Designing a minibinder against an HPt domain-containing protein from Eubacteriales

Target sequence: MVDFHKLRELGFDSENAKERFLGSEEFYFSCMKIYIRANDIAKLTELCRACDWENALECVHTMKGSTGNLALYGLYSHYSAMTDLFRSGEPLKAASLLPEAQEMEEKMRSAAGFYSAPEDV

Starting binder sequence: MDKEAKDALKSLAKLFREVLKQNPKLSDIVEKVSKKFLKDDGFDDEDDKKEFLDFLKDYKDDD

Structure prediction before any mutation:
Amino acid sequence: MVDFHKLRELGFDSENAKERFLGSEEFYFSCMKIYIRANDIAKLTELCRACDWENALECVHTMKGSTGNLALYGLYSHYSAMTDLFRSGEPLKAASLLPEAQEMEEKMRSAAGFYSAPEDV
Amino acid sequence: MDKEAKDALKSLAKLFREVLKQNPKLSDIVEKVSKKFLKDDGFDDEDDKKEFLDFLKDYKDDD
Repeated sequence: MVDFHKLRELGFDSENAKERFLGSEEFYFSCMKIYIRANDIAKLTELCRACDWENALECVHTMKGSTGNLALYGLYSHYSAMTDLFRSGEPLKAASLLPEAQEMEEKMRSAAGFYSAPEDV
Repeated sequence: MDKEAKDALKSLAKLFREVLKQNPKLSDIVEKVSKKFLKDDGFDDEDDKKEFLDFLKDYKDDD
């Protein structure tokens, strides 16, 4: 069961999403499922731990695009800030934003109900 | 055109093509939504629109 209250806490704009996806919840959540399955947050985490800043920038920039397309504007803003920090040569500051990103991604996964049942928390 | 807009378009195309691979029954809604995204984001270059839609149609290819 999708928890729309939790999605809105992440800056989900339901009216914008309905307009963009022509009211198709099935299509919208198919897209979100693919984003979650790609597990880009784990890739970003590993790249930051390896200090692979060039690939970390590419990864987070992709995540910025994906979350913007999904009307997840809290995540979009967060990844935009990380992108800007990587581009300005401040990769450690960008990486310091990762724990909050991980928390937001976990909330999104829980709200969508794809893999984590409520009993896992 | 704008680099950020082109990157967003590429990311969108990859996402929609993956939806088609996993849910072929959604092909009609994916096409309609794609045309709306292209229209609303101001992509009026017919070659770019065609490239995007052709990329989606090739979801059955090994590309």

Every structure and every change in binding described here was computed, not measured.

The first trial mutated the binder's Asn23 to Val and Phe37 to Tyr, and the pair was predicted to weaken binding greatly. Loop residue Asn23 had grazed the target's Ser30, while Phe37 had packed against target Arg20 and Phe21. The variant could not be placed reliably on the target, so neither mutation could be singled out. The starting design remained the parent sequence, the best design so far and the basis for each trial.

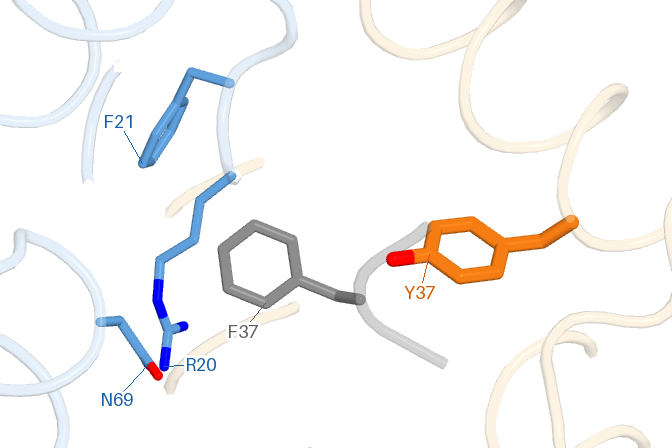
Phe37 to Tyr, overlaid on the parent's pose near target Arg20, Phe21 and Asn69, with the old side chain gray, the new one orange and target residues blue. Here and below, any dashes link polar atoms that lie close in one sampled model; a bond that most other predictions lack is treated as absent in the text.

Asp7 to Glu with Phe37 to Val gave about the same predicted affinity as the parent. Either acid at position 7 lay against target His61. Val37 lost the contact with target Phe21 and only brushed Arg20, suggesting that the aromatic ring was dispensable in this pair. Neither mutation was kept.

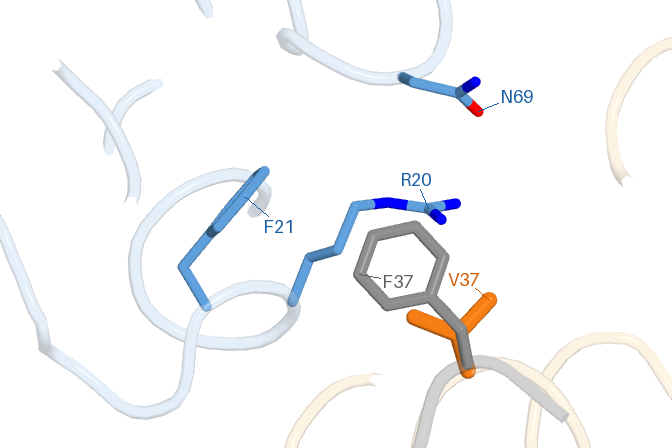
Phe37 to Val beside target Arg20, Phe21 and Asn69.

With Ala8 to Ser, the modelled complex seemed about as tightly bound. Both small residues in the first helix made only glancing contact with target Asn69, and although the binder's Glu4 gained packing on target His61, Ala8 was retained.

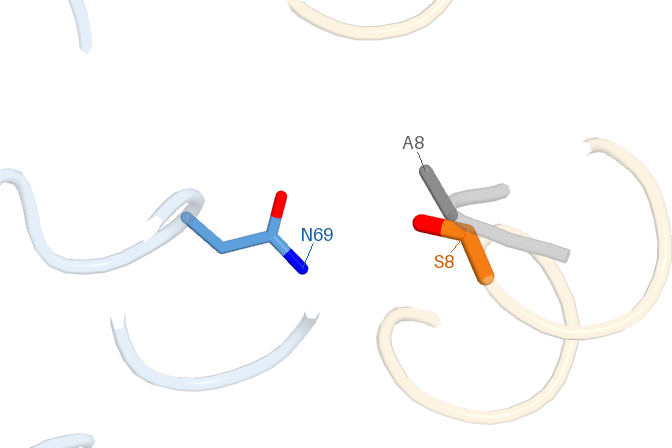
Ala8 to Ser beside target Asn69.

Carrying Ser11 to Glu and Lys25 to Gln, the binder was predicted to be little different from the parent. Ser11 had skimmed target Thr62, Gly65, Ser66 and Asn69, whereas Glu11 packed on Thr62. Position 25 stayed at the fringe of target Glu26. The pair was set aside.

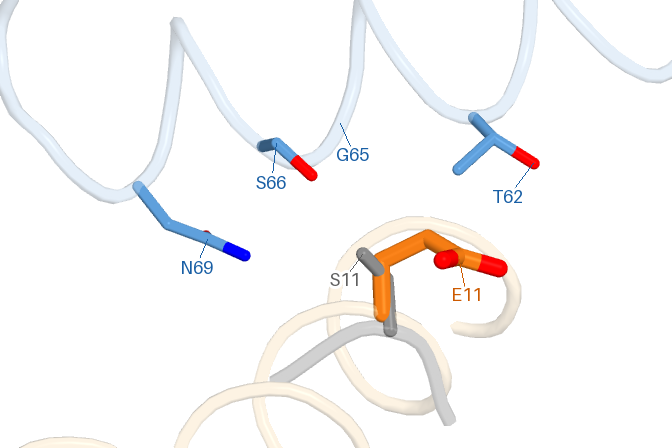
Ser11 to Glu near target Thr62, Gly65, Ser66 and Asn69.

Asp47 to Glu was predicted to leave binding essentially unchanged. This third-helix position had no lasting target contact with either acid. A salt bridge appeared between binder Asp41 and target Arg20 without evident benefit, and the mutation was dropped.

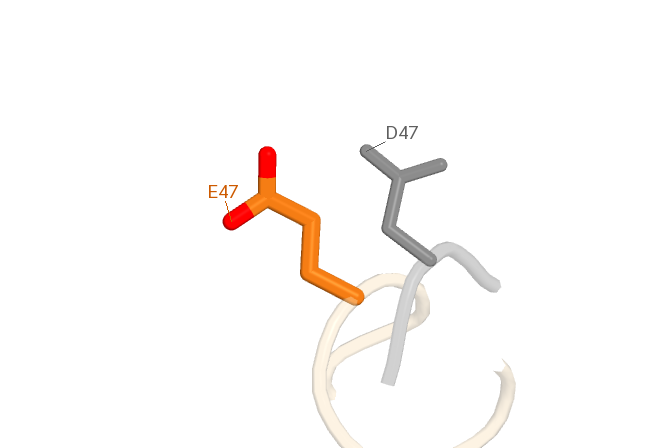
Asp47 to Glu, with no target residue close enough to show.

Glu31 to Lys also left predicted affinity level and was not kept. Neither side chain at this second-helix position engaged the target, which probably explained why reversing the charge mattered so little.

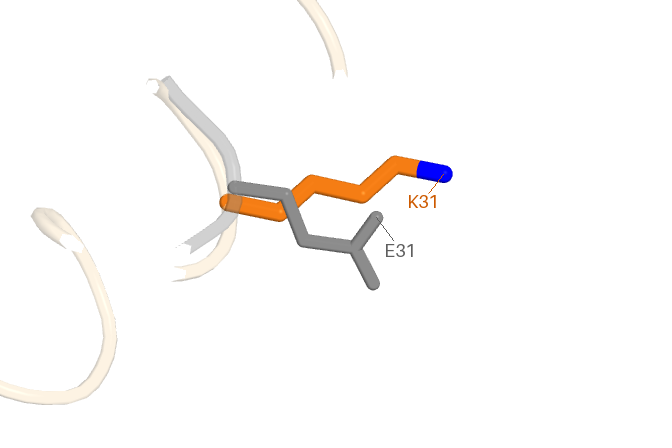
Glu31 to Lys, with no target residue nearby.

With Val19 to Ala, the computed complex appeared about as tight as before. Val19, in the first helix, had packed against target Phe27, Ser30, Cys31 and Ile34, while alanine reached only Phe27. The extra contacts apparently added little, though the parent kept its valine.

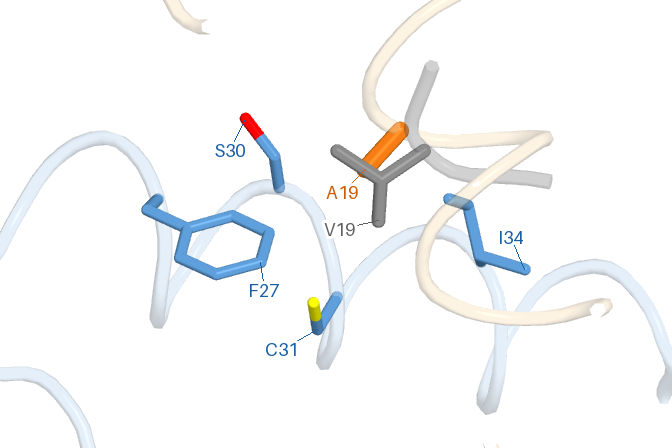
Val19 to Ala against target Phe27, Ser30, Cys31 and Ile34.

Carrying Ser11 to Val and Asp58 to Ser, the binder was predicted to be stronger than the parent. Val11 turned serine's light touches into packing on target Thr62 and Ser66, while position 58 had no steady contact before or after. A compact nonpolar group plausibly suited these small target residues, but its effect was not tested separately. Both mutations entered the parent sequence.

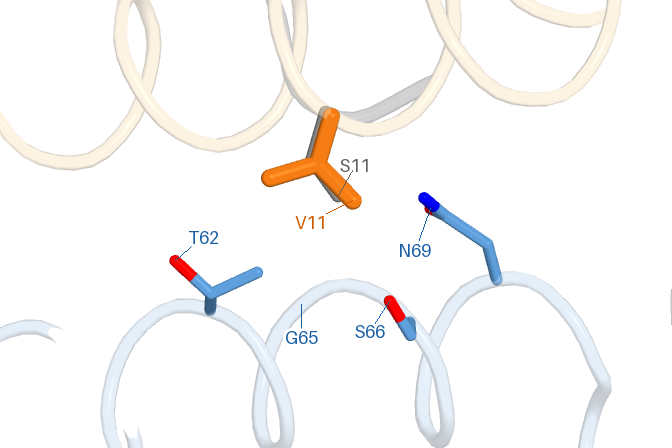
Ser11 to Val near target Thr62, Gly65, Ser66 and Asn69.

Asp7 to Glu with Val19 to Ile was predicted to weaken binding, and was discarded. Glu7 still lay on target His61, and Ile19 met the same target residues as valine. Since Glu7 had been tolerated in an earlier pair, as had the smaller Ala19 alone, crowding by isoleucine was a reasonable but unproven explanation.

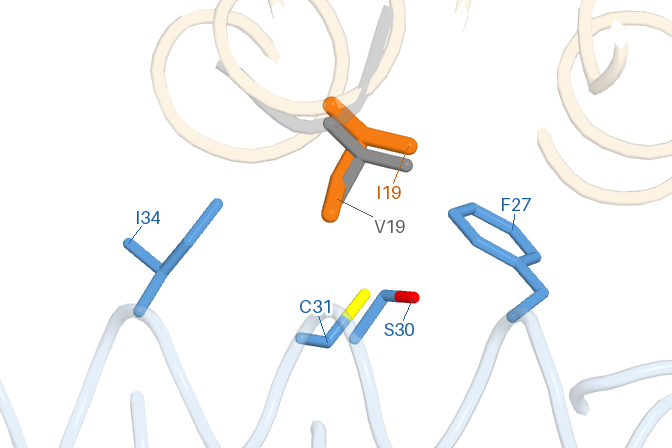
Val19 to Ile against target Phe27, Ser30, Cys31 and Ile34.

Gln22 to Glu brought no clear change in predicted affinity. In this parent, Gln22 only grazed target Ile34 from the end of the first helix, whereas glutamate formed a salt bridge with target Arg37. Surface charge pairs often barely repay the cost of displacing water, which may have applied here. Gln22 stayed.

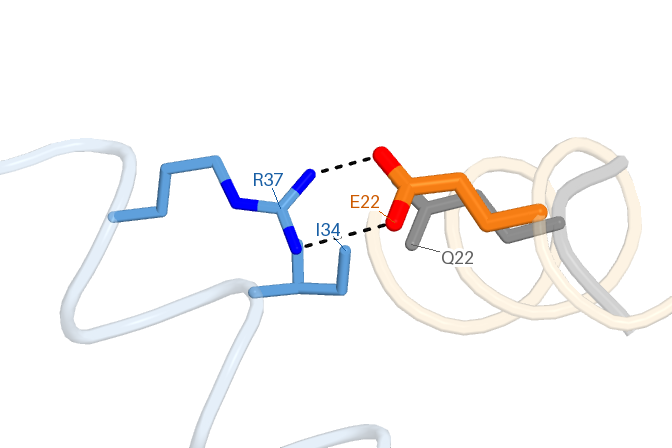
Gln22 to Glu near target Ile34 and Arg37.

With Leu15 to Lys, the modelled complex seemed more loosely bound. Leucine had packed from the first helix onto target Cys31 and Ile34, while lysine only brushed Ile34 and Ser66. This hydrophobic patch probably offered little to a charged group, and Leu15 was retained.

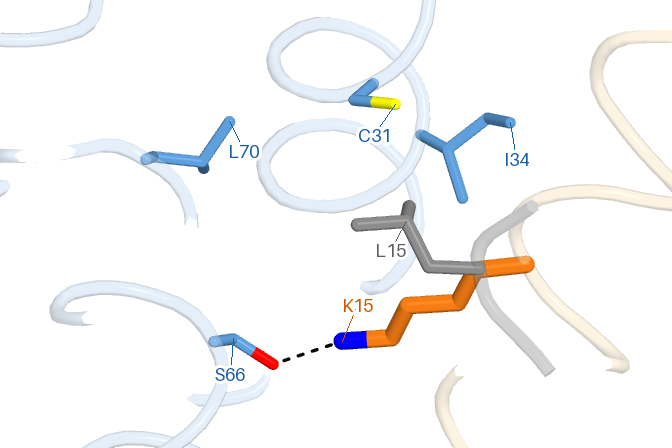
Leu15 to Lys near target Cys31, Ile34, Ser66 and Leu70.

Carrying Glu18 to Lys and Val30 to Ala, the binder was expected to hold the target more strongly. Position 18 still packed on target Ile34, and position 30, in the second helix, on target Phe27. The binder's Leu26 now reached Phe27 too, so the smaller alanine may have let neighboring residues settle around that ring, although this trial could not divide the credit. Both mutations were carried forward.

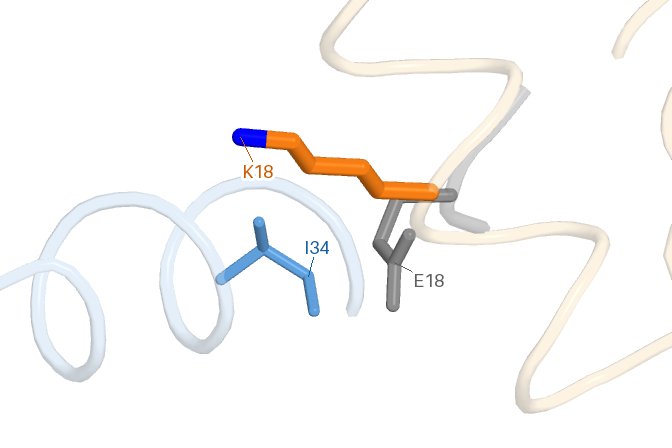
Glu18 to Lys beside target Ile34.

Ala5 to Glu with Gln22 to Glu was predicted to leave binding much as it was. Position 5 made no steady target contact in either form, and Glu22 again traded a light touch on target Ile34 for a salt bridge to Arg37. Neither was adopted.

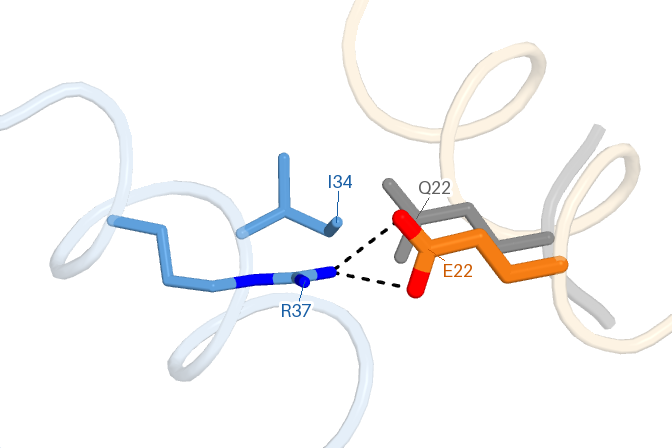
Gln22 to Glu, from the variant with Glu5, near target Ile34 and Arg37.

Leu20 to Ala with Gln22 to Glu lowered predicted affinity, and the parent stood. The same salt bridge formed, but the binder's Lys18 now lay near the like-charged target Arg37. Because Glu22 had been neutral twice, suspicion fell on Ala20. Neither residue at position 20 held a target contact, so leucine may have supported the binder's own fold.

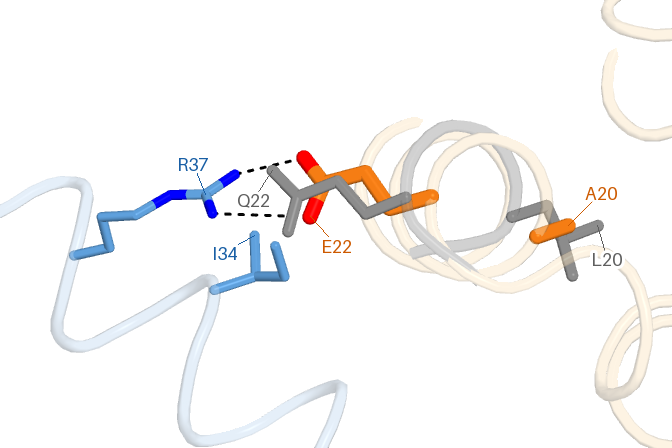
Gln22 to Glu and Leu20 to Ala, with target Ile34 and Arg37.

With Leu12 to Lys and Asn23 to Glu, the computed complex looked looser. Lys12 kept leucine's packing on target Asn69 and added a hydrogen bond to it, but approached the positive target Arg20. Glu23 hydrogen-bonded to target Ser30, which asparagine had only grazed, but approached the negative target Glu26. The binder also lost Phe37's packing and a backbone hydrogen bond from Ala8 to target Asn69. Repulsion and lost contacts probably outweighed the new bonds, and the pair was dropped.

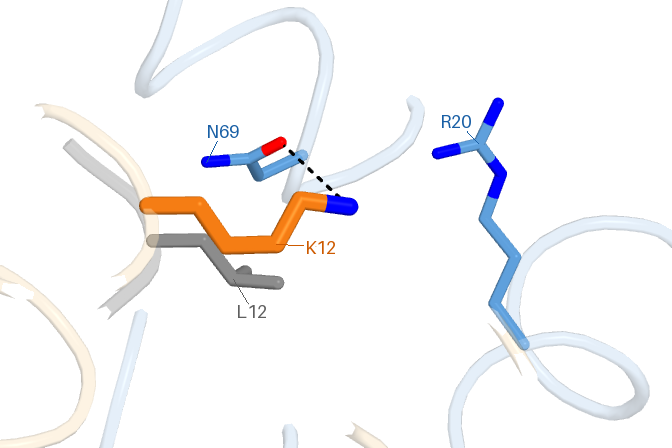
Leu12 to Lys near target Arg20 and Asn69.

Carrying Leu15 to Arg and Leu26 to Tyr, the binder was predicted to be weaker than the parent. Arg15 gave up target Cys31 and Ile34 for a salt bridge with target Asp40. In the loop, Tyr26 kept leucine's packing on target Glu26 and Phe27, adding a hydrogen bond to Glu26 and contact with Ser30. The earlier Lys15 result made lost hydrophobic packing the likelier cause. Neither mutation was kept.

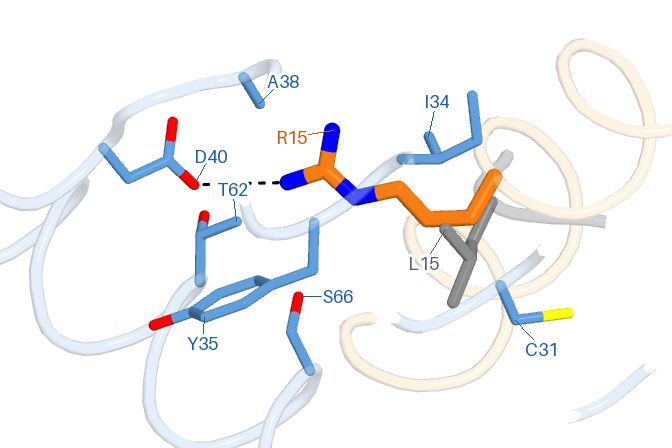
Leu15 to Arg near target Cys31, Ile34 and Asp40.

Val11 to Ile with Leu26 to Gln was predicted to make little difference to binding. Ile11 extended valine's packing to target Gly65. Gln26 stayed on target Phe27 but exchanged contact with Glu26 for a hydrogen bond to Ser30. Both seemed tolerable together, and the parent was unchanged.

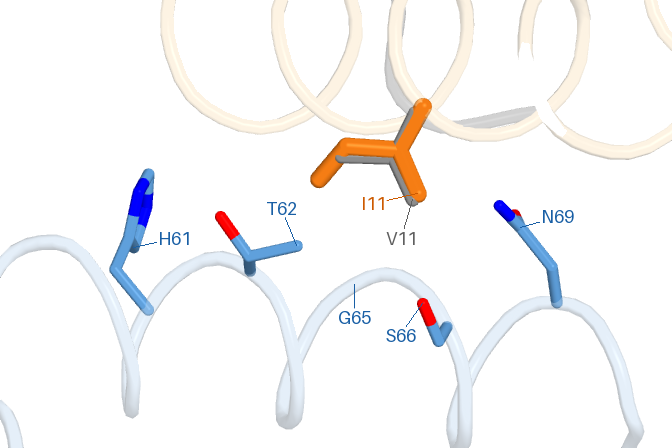
Val11 to Ile near target Thr62, Gly65 and Ser66.

Phe43 to Gln raised predicted affinity and joined the parent sequence. This loop position had no steady target contact before or after, so the contacts did not explain the gain. A polar residue may simply have suited the binder's loop better.

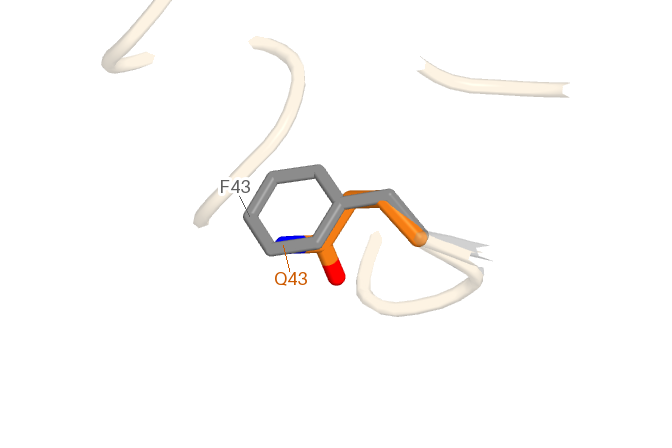
Phe43 to Gln, with no target residue close enough to show.

With Ala30 to Val, the modelled complex seemed far more loosely bound, and alanine was retained. Both residues packed on target Phe27, and the binder's Gln22 even gained packing on target Ile34. Restoring valine alone nonetheless showed that position 30 mattered, supporting a role for alanine in the earlier paired gain. The branched side chain probably crowded the fit around Phe27.

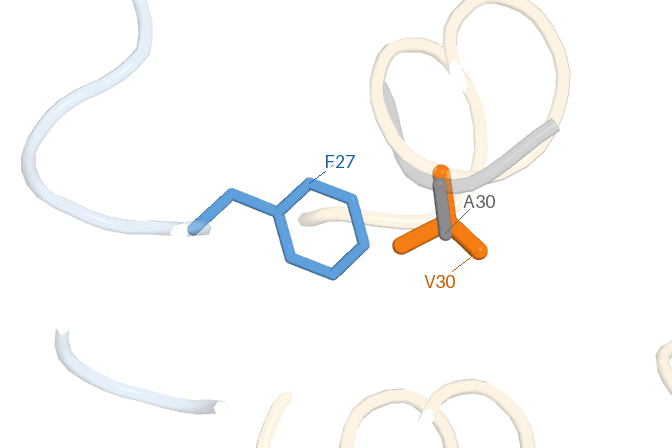
Ala30 to Val against target Phe27.

The best design combined Ser11 to Val, Glu18 to Lys, Val30 to Ala, Phe43 to Gln and Asp58 to Ser. It was predicted to bind far better than the starting design, with a confidently modelled interface.

Final binder sequence: MDKEAKDALKVLAKLFRKVLKQNPKLSDIAEKVSKKFLKDDGQDDEDDKKEFLDFLKSYKDDD

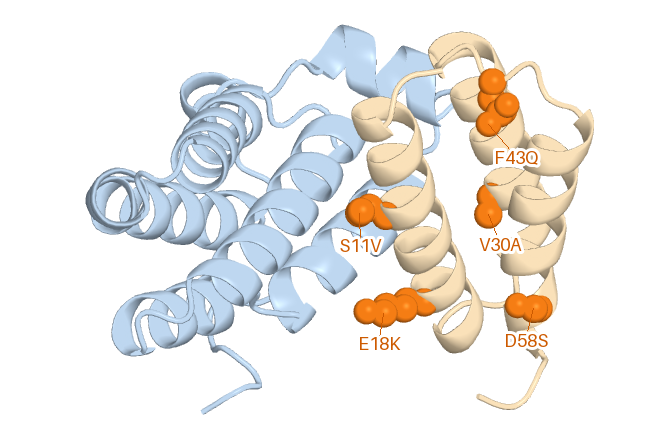
The final complex, with the target pale blue, the binder pale orange and the side chains changed from the start as orange spheres.

The predictions favored a close-fitting hydrophobic center over target Phe21, Leu22, Phe27, Cys31 and Ile34, covered by binder Leu15, Phe16, Val19, Leu26, Ile29, Ala30 and Val33. The clearest preferences were for alanine over valine at 30 and leucine over a positive residue at 15. Valine or alanine served at 19, and a branched nonpolar residue appeared to suit 11, against target Thr62 and Ser66. Binder Leu12 and Phe37 covered target Asn69, with Phe37 also lying on Arg20 and Phe21.

Around this center, the final model paired binder Glu4 with target His61, Lys64 and Arg87, Lys25 with target Glu26, and Lys36 with target Glu19, although none was tested alone. Away from the interface, the predictions favored glutamine at 43 and probably leucine at 20. They argued against extra bulk beside target Phe27, like charges near target Arg20 or Glu26, and trading hydrophobic packing for a salt bridge.